Client: What surface does this minibinder cover on its target, an SMI1/KNR4 family protein from Actinomycetes?

Target: MWRQLIAQECPEAEAAPGAPPDAVAEAERRLGHPLPDPLRSLLLECDGITGAYGIGVVWDSDTVARENGFFRTWSEFRELYMPFGHLLFFGDDGGGDRFALPVDPVKDDVYAWDHEDDSRVWLTGDLETYVRRALLADARGEDLRNPRSAIPESP

Starting binder: GEEDIEAYGELTTDGWVIVYIRLDDRKVMLMVNPSKILPEPPPKEFPLTEEELERVVEEAVRRARQ

Structure prediction before any mutation:
Amino acid sequence: MWRQLIAQECPEAEAAPGAPPDAVAEAERRLGHPLPDPLRSLLLECDGITGAYGIGVVWDSDTVARENGFFRTWSEFRELYMPFGHLLFFGDDGGGDRFALPVDPVKDDVYAWDHEDDSRVWLTGDLETYVRRALLADARGEDLRNPRSAIPESP
Amino acid sequence: GEEDIEAYGELTTDGWVIVYIRLDDRKVMLMVNPSKILPEPPPKEFPLTEEELERVVEEAVRRARQ
């Protein structure tokens, strides 16, 4: 399922082999909670999806555990940002922004986190829609958060 | 109008409230410590005044705790 979507939307993207179940279980142990079902399913089929320019459309299971552990515990972030423990980051746009699924309570929606202003803005209604938009934006060199174009021409 | 600002809150297991605010065609998530009403730290360049944000957040937190 995920591999066909990647091949159709962005043949230049790279999907790693599926994570062994033990690797996913280890990531969940490090996180202290289960992965959301759609992400767990994706990582078992593809342990990370890298865009044409090396952007982590979906991070591998080890990176998911490591990055979220860092975001949730880094003391300087507590003075700069609202808490991160209720989000699970799983991808980025190469510019410092990150994409997340809510995990407390668990929801299917994907939110975009902007590192410059700490905004948490709804992006898509589920992970599949995010992956389709991210791969399409990557293939076209467009901004994922603005799917029609990053910069319109102005008079 | 004030009727155009839709918001609701959800409790987390660690005692925060997630407040979702619909602003035009955007849905924004804020993390609120219920003892302080406003997000901490406050969001940068948020499109509501502090008074509007307090009112919206207070109502969302109140409903979430019922």
């Amino acid at each position: 399922m995920w591999r066909q979507l990647i091949a159709q939307e962005c043949p230049e993207a790279e999907a790693a082999p599926g994570a062994p179940p033990d690797a996913v279980a280890e990531a969940e142990r490090r996180l202290g909670h289960p992965l959301p079902d759609p992400l767990r399913s994706l990582l078992l089929e593809c342990d990370g999806i890298t865009g044409a320019y090396g952007i982590g459309v979906v991070w591998d299971s080890d990176t998911v555990a490591r990055e979220n552990g860092f975001f949730r515990t880094w003391s300087e972030f507590r003075e700069l940002y609202m808490p991160f423990g209720h989000l699970l980051f799983f991808g980025d746009d190469g510019g410092g922004d990150r994409f997340a699924l809510p995990v407390d309570p668990v929801k299917d929606d994907v939110y975009a986190w902007d590192h410059e202003d700490d905004s948490r803005v709804w992006l898509t209604g589920d992970l599949e829609t995010y992956v389709r938009r991210a791969l399409l934006a990557d293939a076209r060199g467009e901004d994922l958060r603005n799917p029609r174009s990053a910069i319109p021409e102005s008079p | 109008g004030e009727e155009d600002i839709e918001a609701y809150g959800e409790l987390t297991t660690d005692g925060w409230v997630i407040v979702y605010i619909r602003l035009d065609d955007r849905k924004v998530m804020l993390m609120v410590n219920p003892s302080k009403i406003l997000p901490e730290p406050p969001p940068k360049e948020f499109p509501l005044t502090e008074e509007e944000l307090e009112r919206v957040v207070e109502e969302a937190v109140r409903r979430a705790r019922q």

Consultant: It covers several strands and neighbouring loops, pairing its third strand with the target's R120 to W122. No binder here has been made or assayed, so structures and binding effects alike are predictions. Each mutant is built from and compared with the template, the best design so far.

Client: What does E10->P do in the binder's first strand?

Consultant: E10 touches target P105 and forms a salt bridge with K107. The modelled interaction gets much weaker. Proline makes no lasting contact, the binder shifts, and its T13 loses hydrogen bonds to target D104. Both the lost charge and strand distortion may contribute.

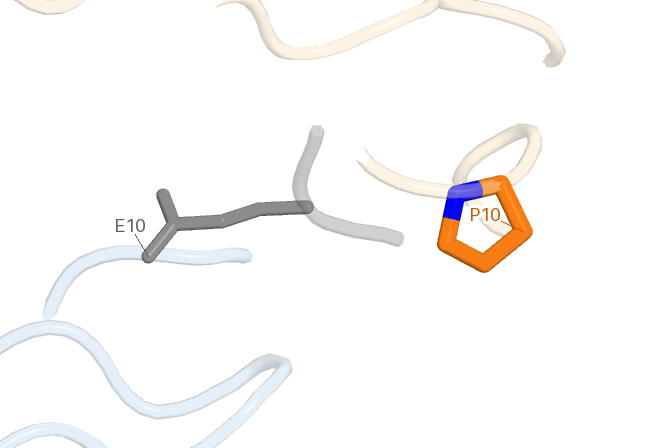
E10->P, with the old binder overlaid on the new pose; old side chains are gray, new ones orange, and target residues, where drawn, blue. Throughout, dashed lines are the polar contacts of just the one model drawn; the text counts only contacts that most of the models share.

Client: And D14->N?

Consultant: This loop aspartate hydrogen-bonds to target H86, close to the like-charged D104. Predicted binding is essentially unchanged. Asparagine loses the H86 bond, perhaps offsetting any relief from repulsion.

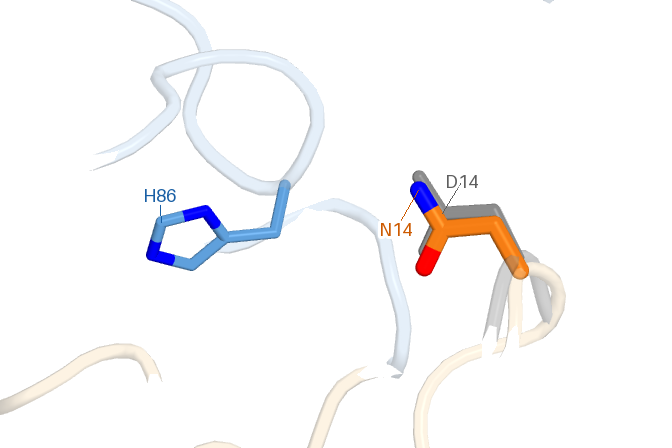
D14->N beside target H86.

Client: What about E10->D, R26->K and L30->V together?

Consultant: E10 pairs with target K107, while third-strand R26 and L30 lie against target V121 and M82. This is a poorer predicted binder. The salt bridge survives, but the other two contacts fade, which may explain the loss.

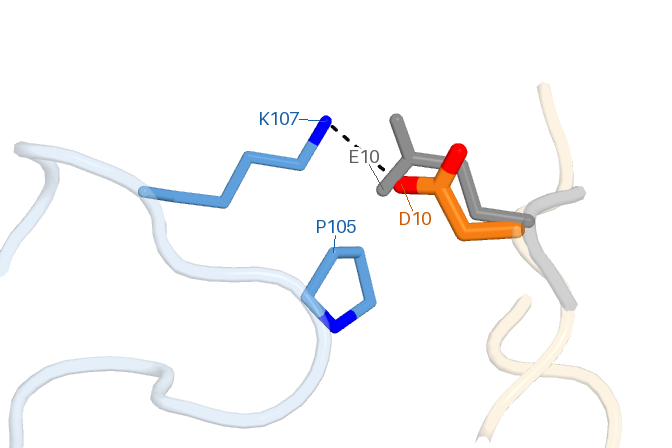
E10->D with target P105 and K107.

Client: How do K27->G, M29->L and E50->P fare?

Consultant: K27 and M29 form backbone hydrogen bonds with target W122 and R120; helical E50 has no stable contact. The modelled interface deteriorates sharply, leaving no reliable placement. Glycine may loosen the strand and proline disrupt the helix.

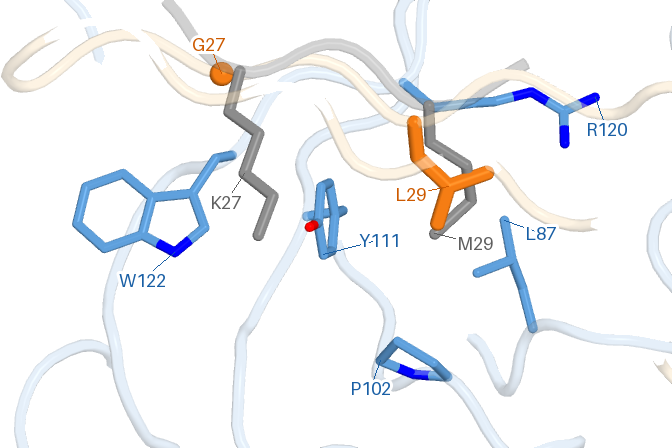
M29->L and K27->G near target Y111, R120 and W122.

Client: What of Y20->F, M31->E and K44->E?

Consultant: Second-strand Y20 touches target K107 and Y111, third-strand M31 meets M82, P83 and H86, and loop residue K44 meets D117. The set is predicted to impair binding severely. No convincing pose emerges; burying glutamate against a largely nonpolar patch is one possible cause.

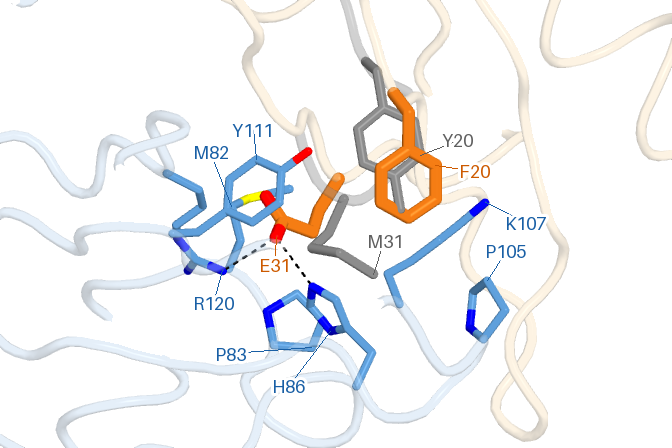
M31->E and Y20->F with target M82, P83, H86 and Y111.

Client: And W16->M, V28->D and M29->W?

Consultant: Second-strand W16 rests on target P83 and H86, V28 grazes R120 and V121, and M29 nestles against L87, Y111 and R120. Predicted binding is far weaker, with the pose uncertain. Crowding at 29, charge at 28 or the lost ring at 16 could be responsible.

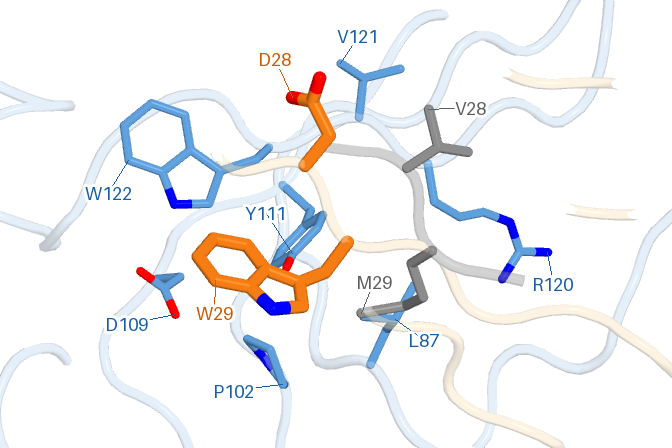
M29->W and V28->D, overlaid on the template's pose, near target L87, Y111 and V121.

Client: What happens with L11->H, Y20->F and L30->N?

Consultant: First-strand L11 skims target P105, Y20 meets K107 and Y111, and L30 covers M82. The modelled interaction gets much weaker, and the binder finds no dependable position. Losing nonpolar cover on M82 might matter, though no mutation is isolated.

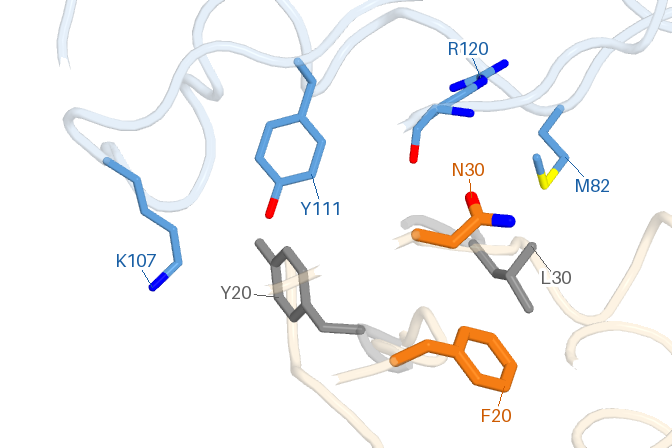
L30->N and Y20->F, overlaid on the template's pose, near target M82, K107 and Y111.

Client: And P41->V alone?

Consultant: This loop proline leans on target Y81. The mutation is predicted to weaken binding. Valine leaves Y81 and only brushes M82, D117 and D118, so proline's rigidity may help position the loop.

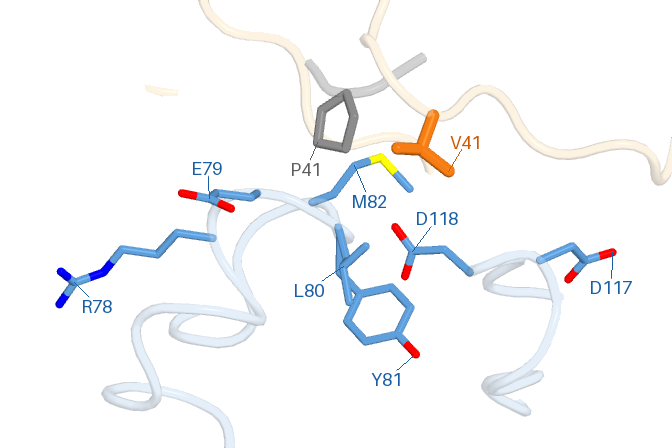
P41->V with target Y81, M82, D117 and D118.

Client: How about K27->R, M29->L and M31->A?

Consultant: Along the third strand, K27 lies on target W122, M29 on L87, Y111 and R120, and M31 on M82, P83 and H86. The modelled interface improves, and this becomes the template. Both backbone bonds persist. L29 gives up L87 and A31 gives up H86, while binder I18 now reaches target H86 and P105. Smaller side chains may let the sheet settle closer, but the credit belongs to the set.

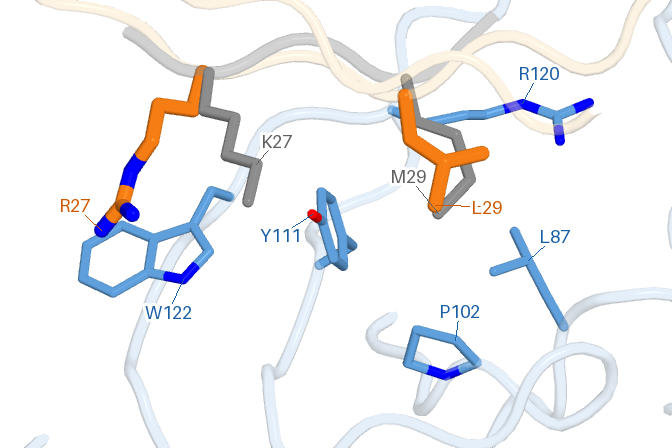
M29->L and K27->R near target Y111, R120 and W122.

Client: What does W16->Y do?

Consultant: W16 covers target P83 and H86. Predicted binding holds about level. Tyrosine keeps both contacts, suggesting that either aromatic ring serves.

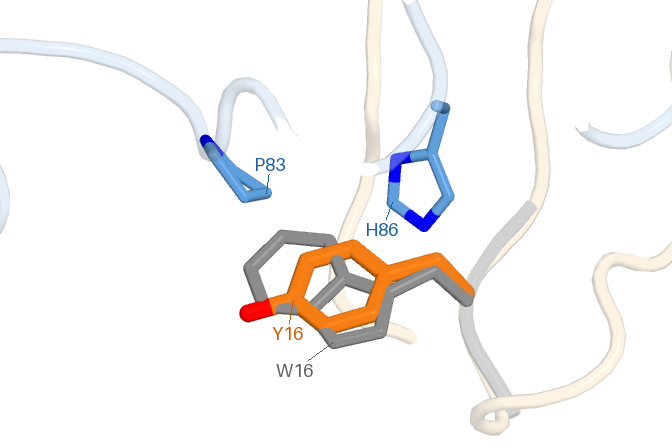
W16->Y with target P83 and H86.

Client: And W16->Y combined with D14->S and I18->V?

Consultant: All three original residues touch target H86, and second-strand I18 also meets P105. This is a much poorer predicted binder. Tyrosine adds hydrogen bonds, but S14 loses H86 and V18 loses P105. Since W16->Y alone is tolerated, the other mutations, or their combination with it, probably cause the drop.

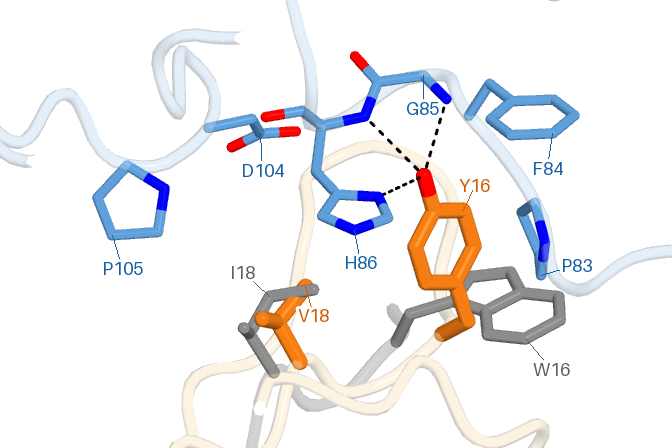
W16->Y and I18->V with target P83, H86 and P105.

Client: What about Y20->Q?

Consultant: In this template, Y20 lies against target K107. The modelled interaction gets weaker. Glutamine trades that contact for a hydrogen bond to Y111, apparently too little to replace the ring's packing.

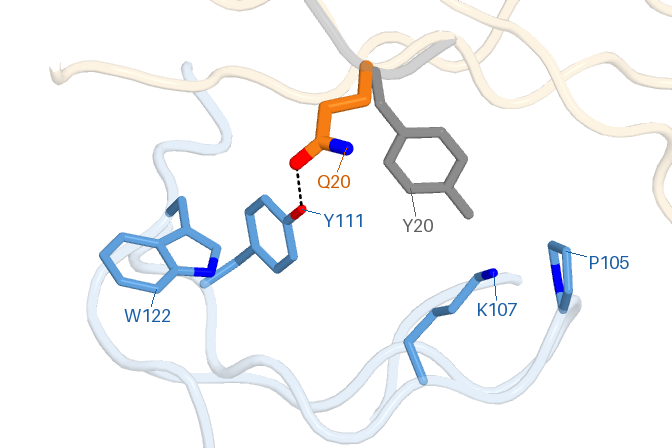
Y20->Q with target K107 and Y111.

Client: How do Y8->V, D14->M and L29->K turn out?

Consultant: First-strand Y8 grazes target K107, D14 bonds to H86, and L29 sits against Y111 and R120. They are predicted to weaken binding greatly, with no trustworthy pose. A partly buried lysine beside positive R120 is a plausible cause.

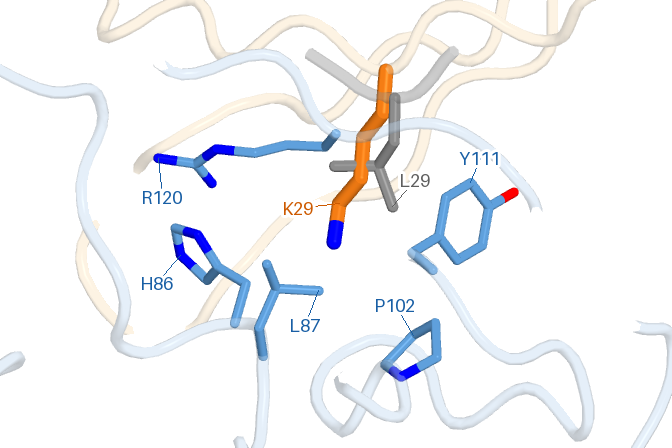
L29->K, overlaid on the template's pose, near target L87, Y111 and R120.

Client: And W16->V?

Consultant: The tryptophan spans target P83 and H86. The modelled interface deteriorates markedly. Valine reaches only P83, the binder moves, and its T12 and D14 lose H86 too. A broad ring seems to support this whole cluster.

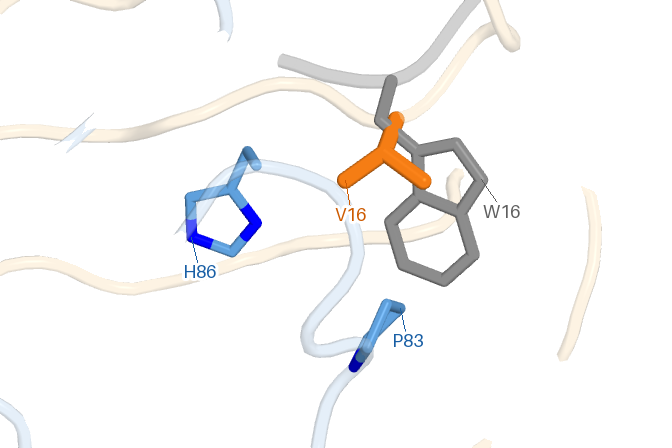
W16->V with target P83 and H86.

Client: What of D14->P, V28->L and L29->D?

Consultant: D14 bonds to target H86, V28 skims Y111, R120 and V121, and L29 presses on Y111 and R120. The result is a far poorer predicted binder that cannot be placed reliably. Aspartate may be costly to bury, and proline may distort the loop.

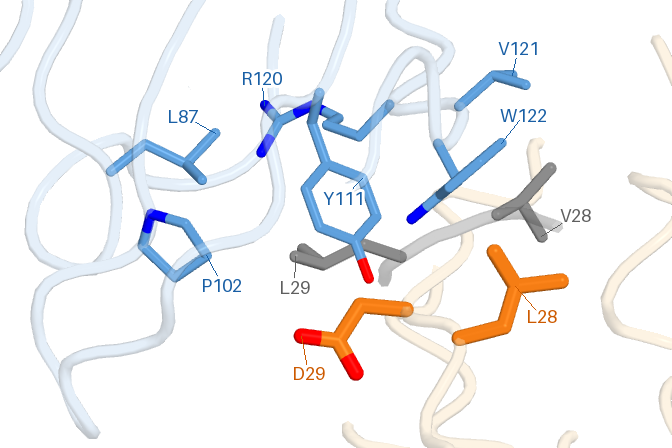
L29->D and V28->L near target Y111, R120 and V121.

Client: And T12->S?

Consultant: First-strand T12 touches target H86 and D104. The modelled interaction stays much the same. Serine retains D104 and hydrogen-bonds to H86, so the methyl group appears dispensable.

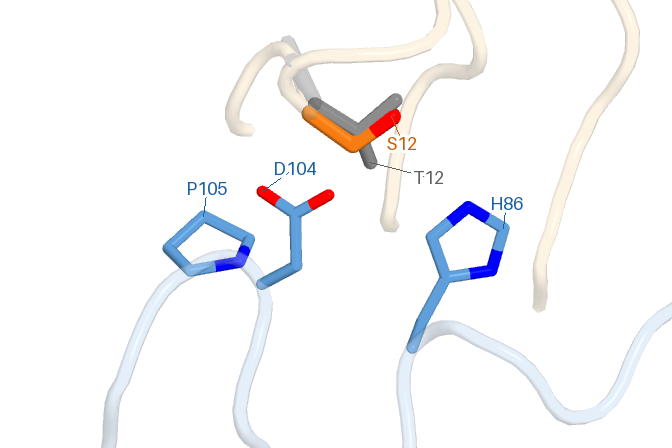
T12->S with target H86, D104 and P105.

Client: What does V28->A do?

Consultant: V28 makes only glancing contact with target Y111, R120 and V121. The mutation is predicted to improve binding and joins the template. Alanine fits against V121, binder P43 meets target S119, and binder K44 forms a salt bridge with target D114. Less bulk probably allows a closer approach.

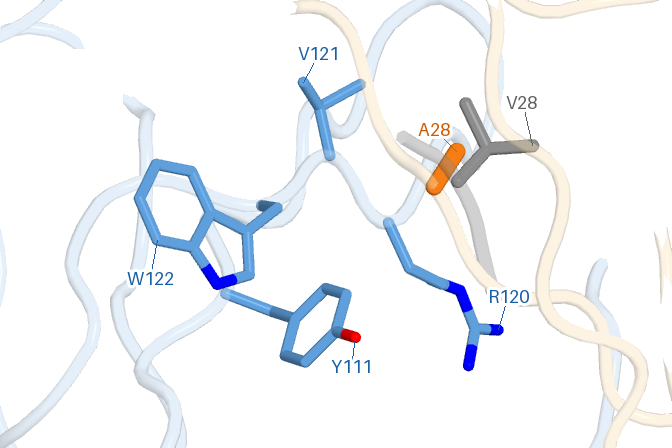
V28->A with target Y111, R120, V121 and W122.

Client: Which design is best overall?

Consultant: The one carrying K27->R, V28->A, M29->L and M31->A. It is a far better predicted binder than the start, with a confidently modelled interface.

Final binder: GEEDIEAYGELTTDGWVIVYIRLDDRRALLAVNPSKILPEPPPKEFPLTEEELERVVEEAVRRARQ

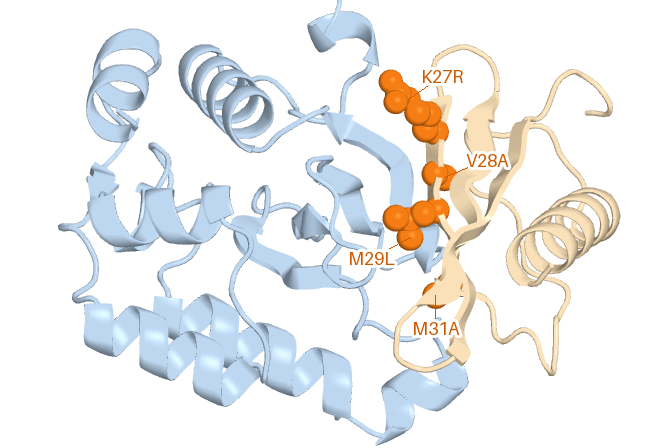
The final complex, with the target pale blue, the binder pale orange and side chains that differ from the start as orange spheres.

Client: So what does this target want from a binder?

Consultant: The predictions favor a strand whose positions 27 and 29 pair with the backbone of target W122 and R120. Its side chains do best when compact and nonpolar from 28 to 31: alanine at 28 against V121, leucine at 29 against Y111, leucine at 30 on M82 and alanine at 31 on P83. Of these, only the benefit at 28 is isolated.

Around target P83, H86 and P105, they favor an aromatic ring at binder position 16, threonine or serine at 12, and probably isoleucine at 18. Binder T13 hydrogen-bonds to target D104, and 14 accepts aspartate or asparagine. Target K107 suits an acid at 10 and tyrosine at 20, and proline at 41 is worth keeping.

They argue against proline at 10 and against removing the rings at 16 or 20. Less certainly, since these come only in combinations, they disfavor charges at 28, 29 or 31, tryptophan at 29 and glycine at 27.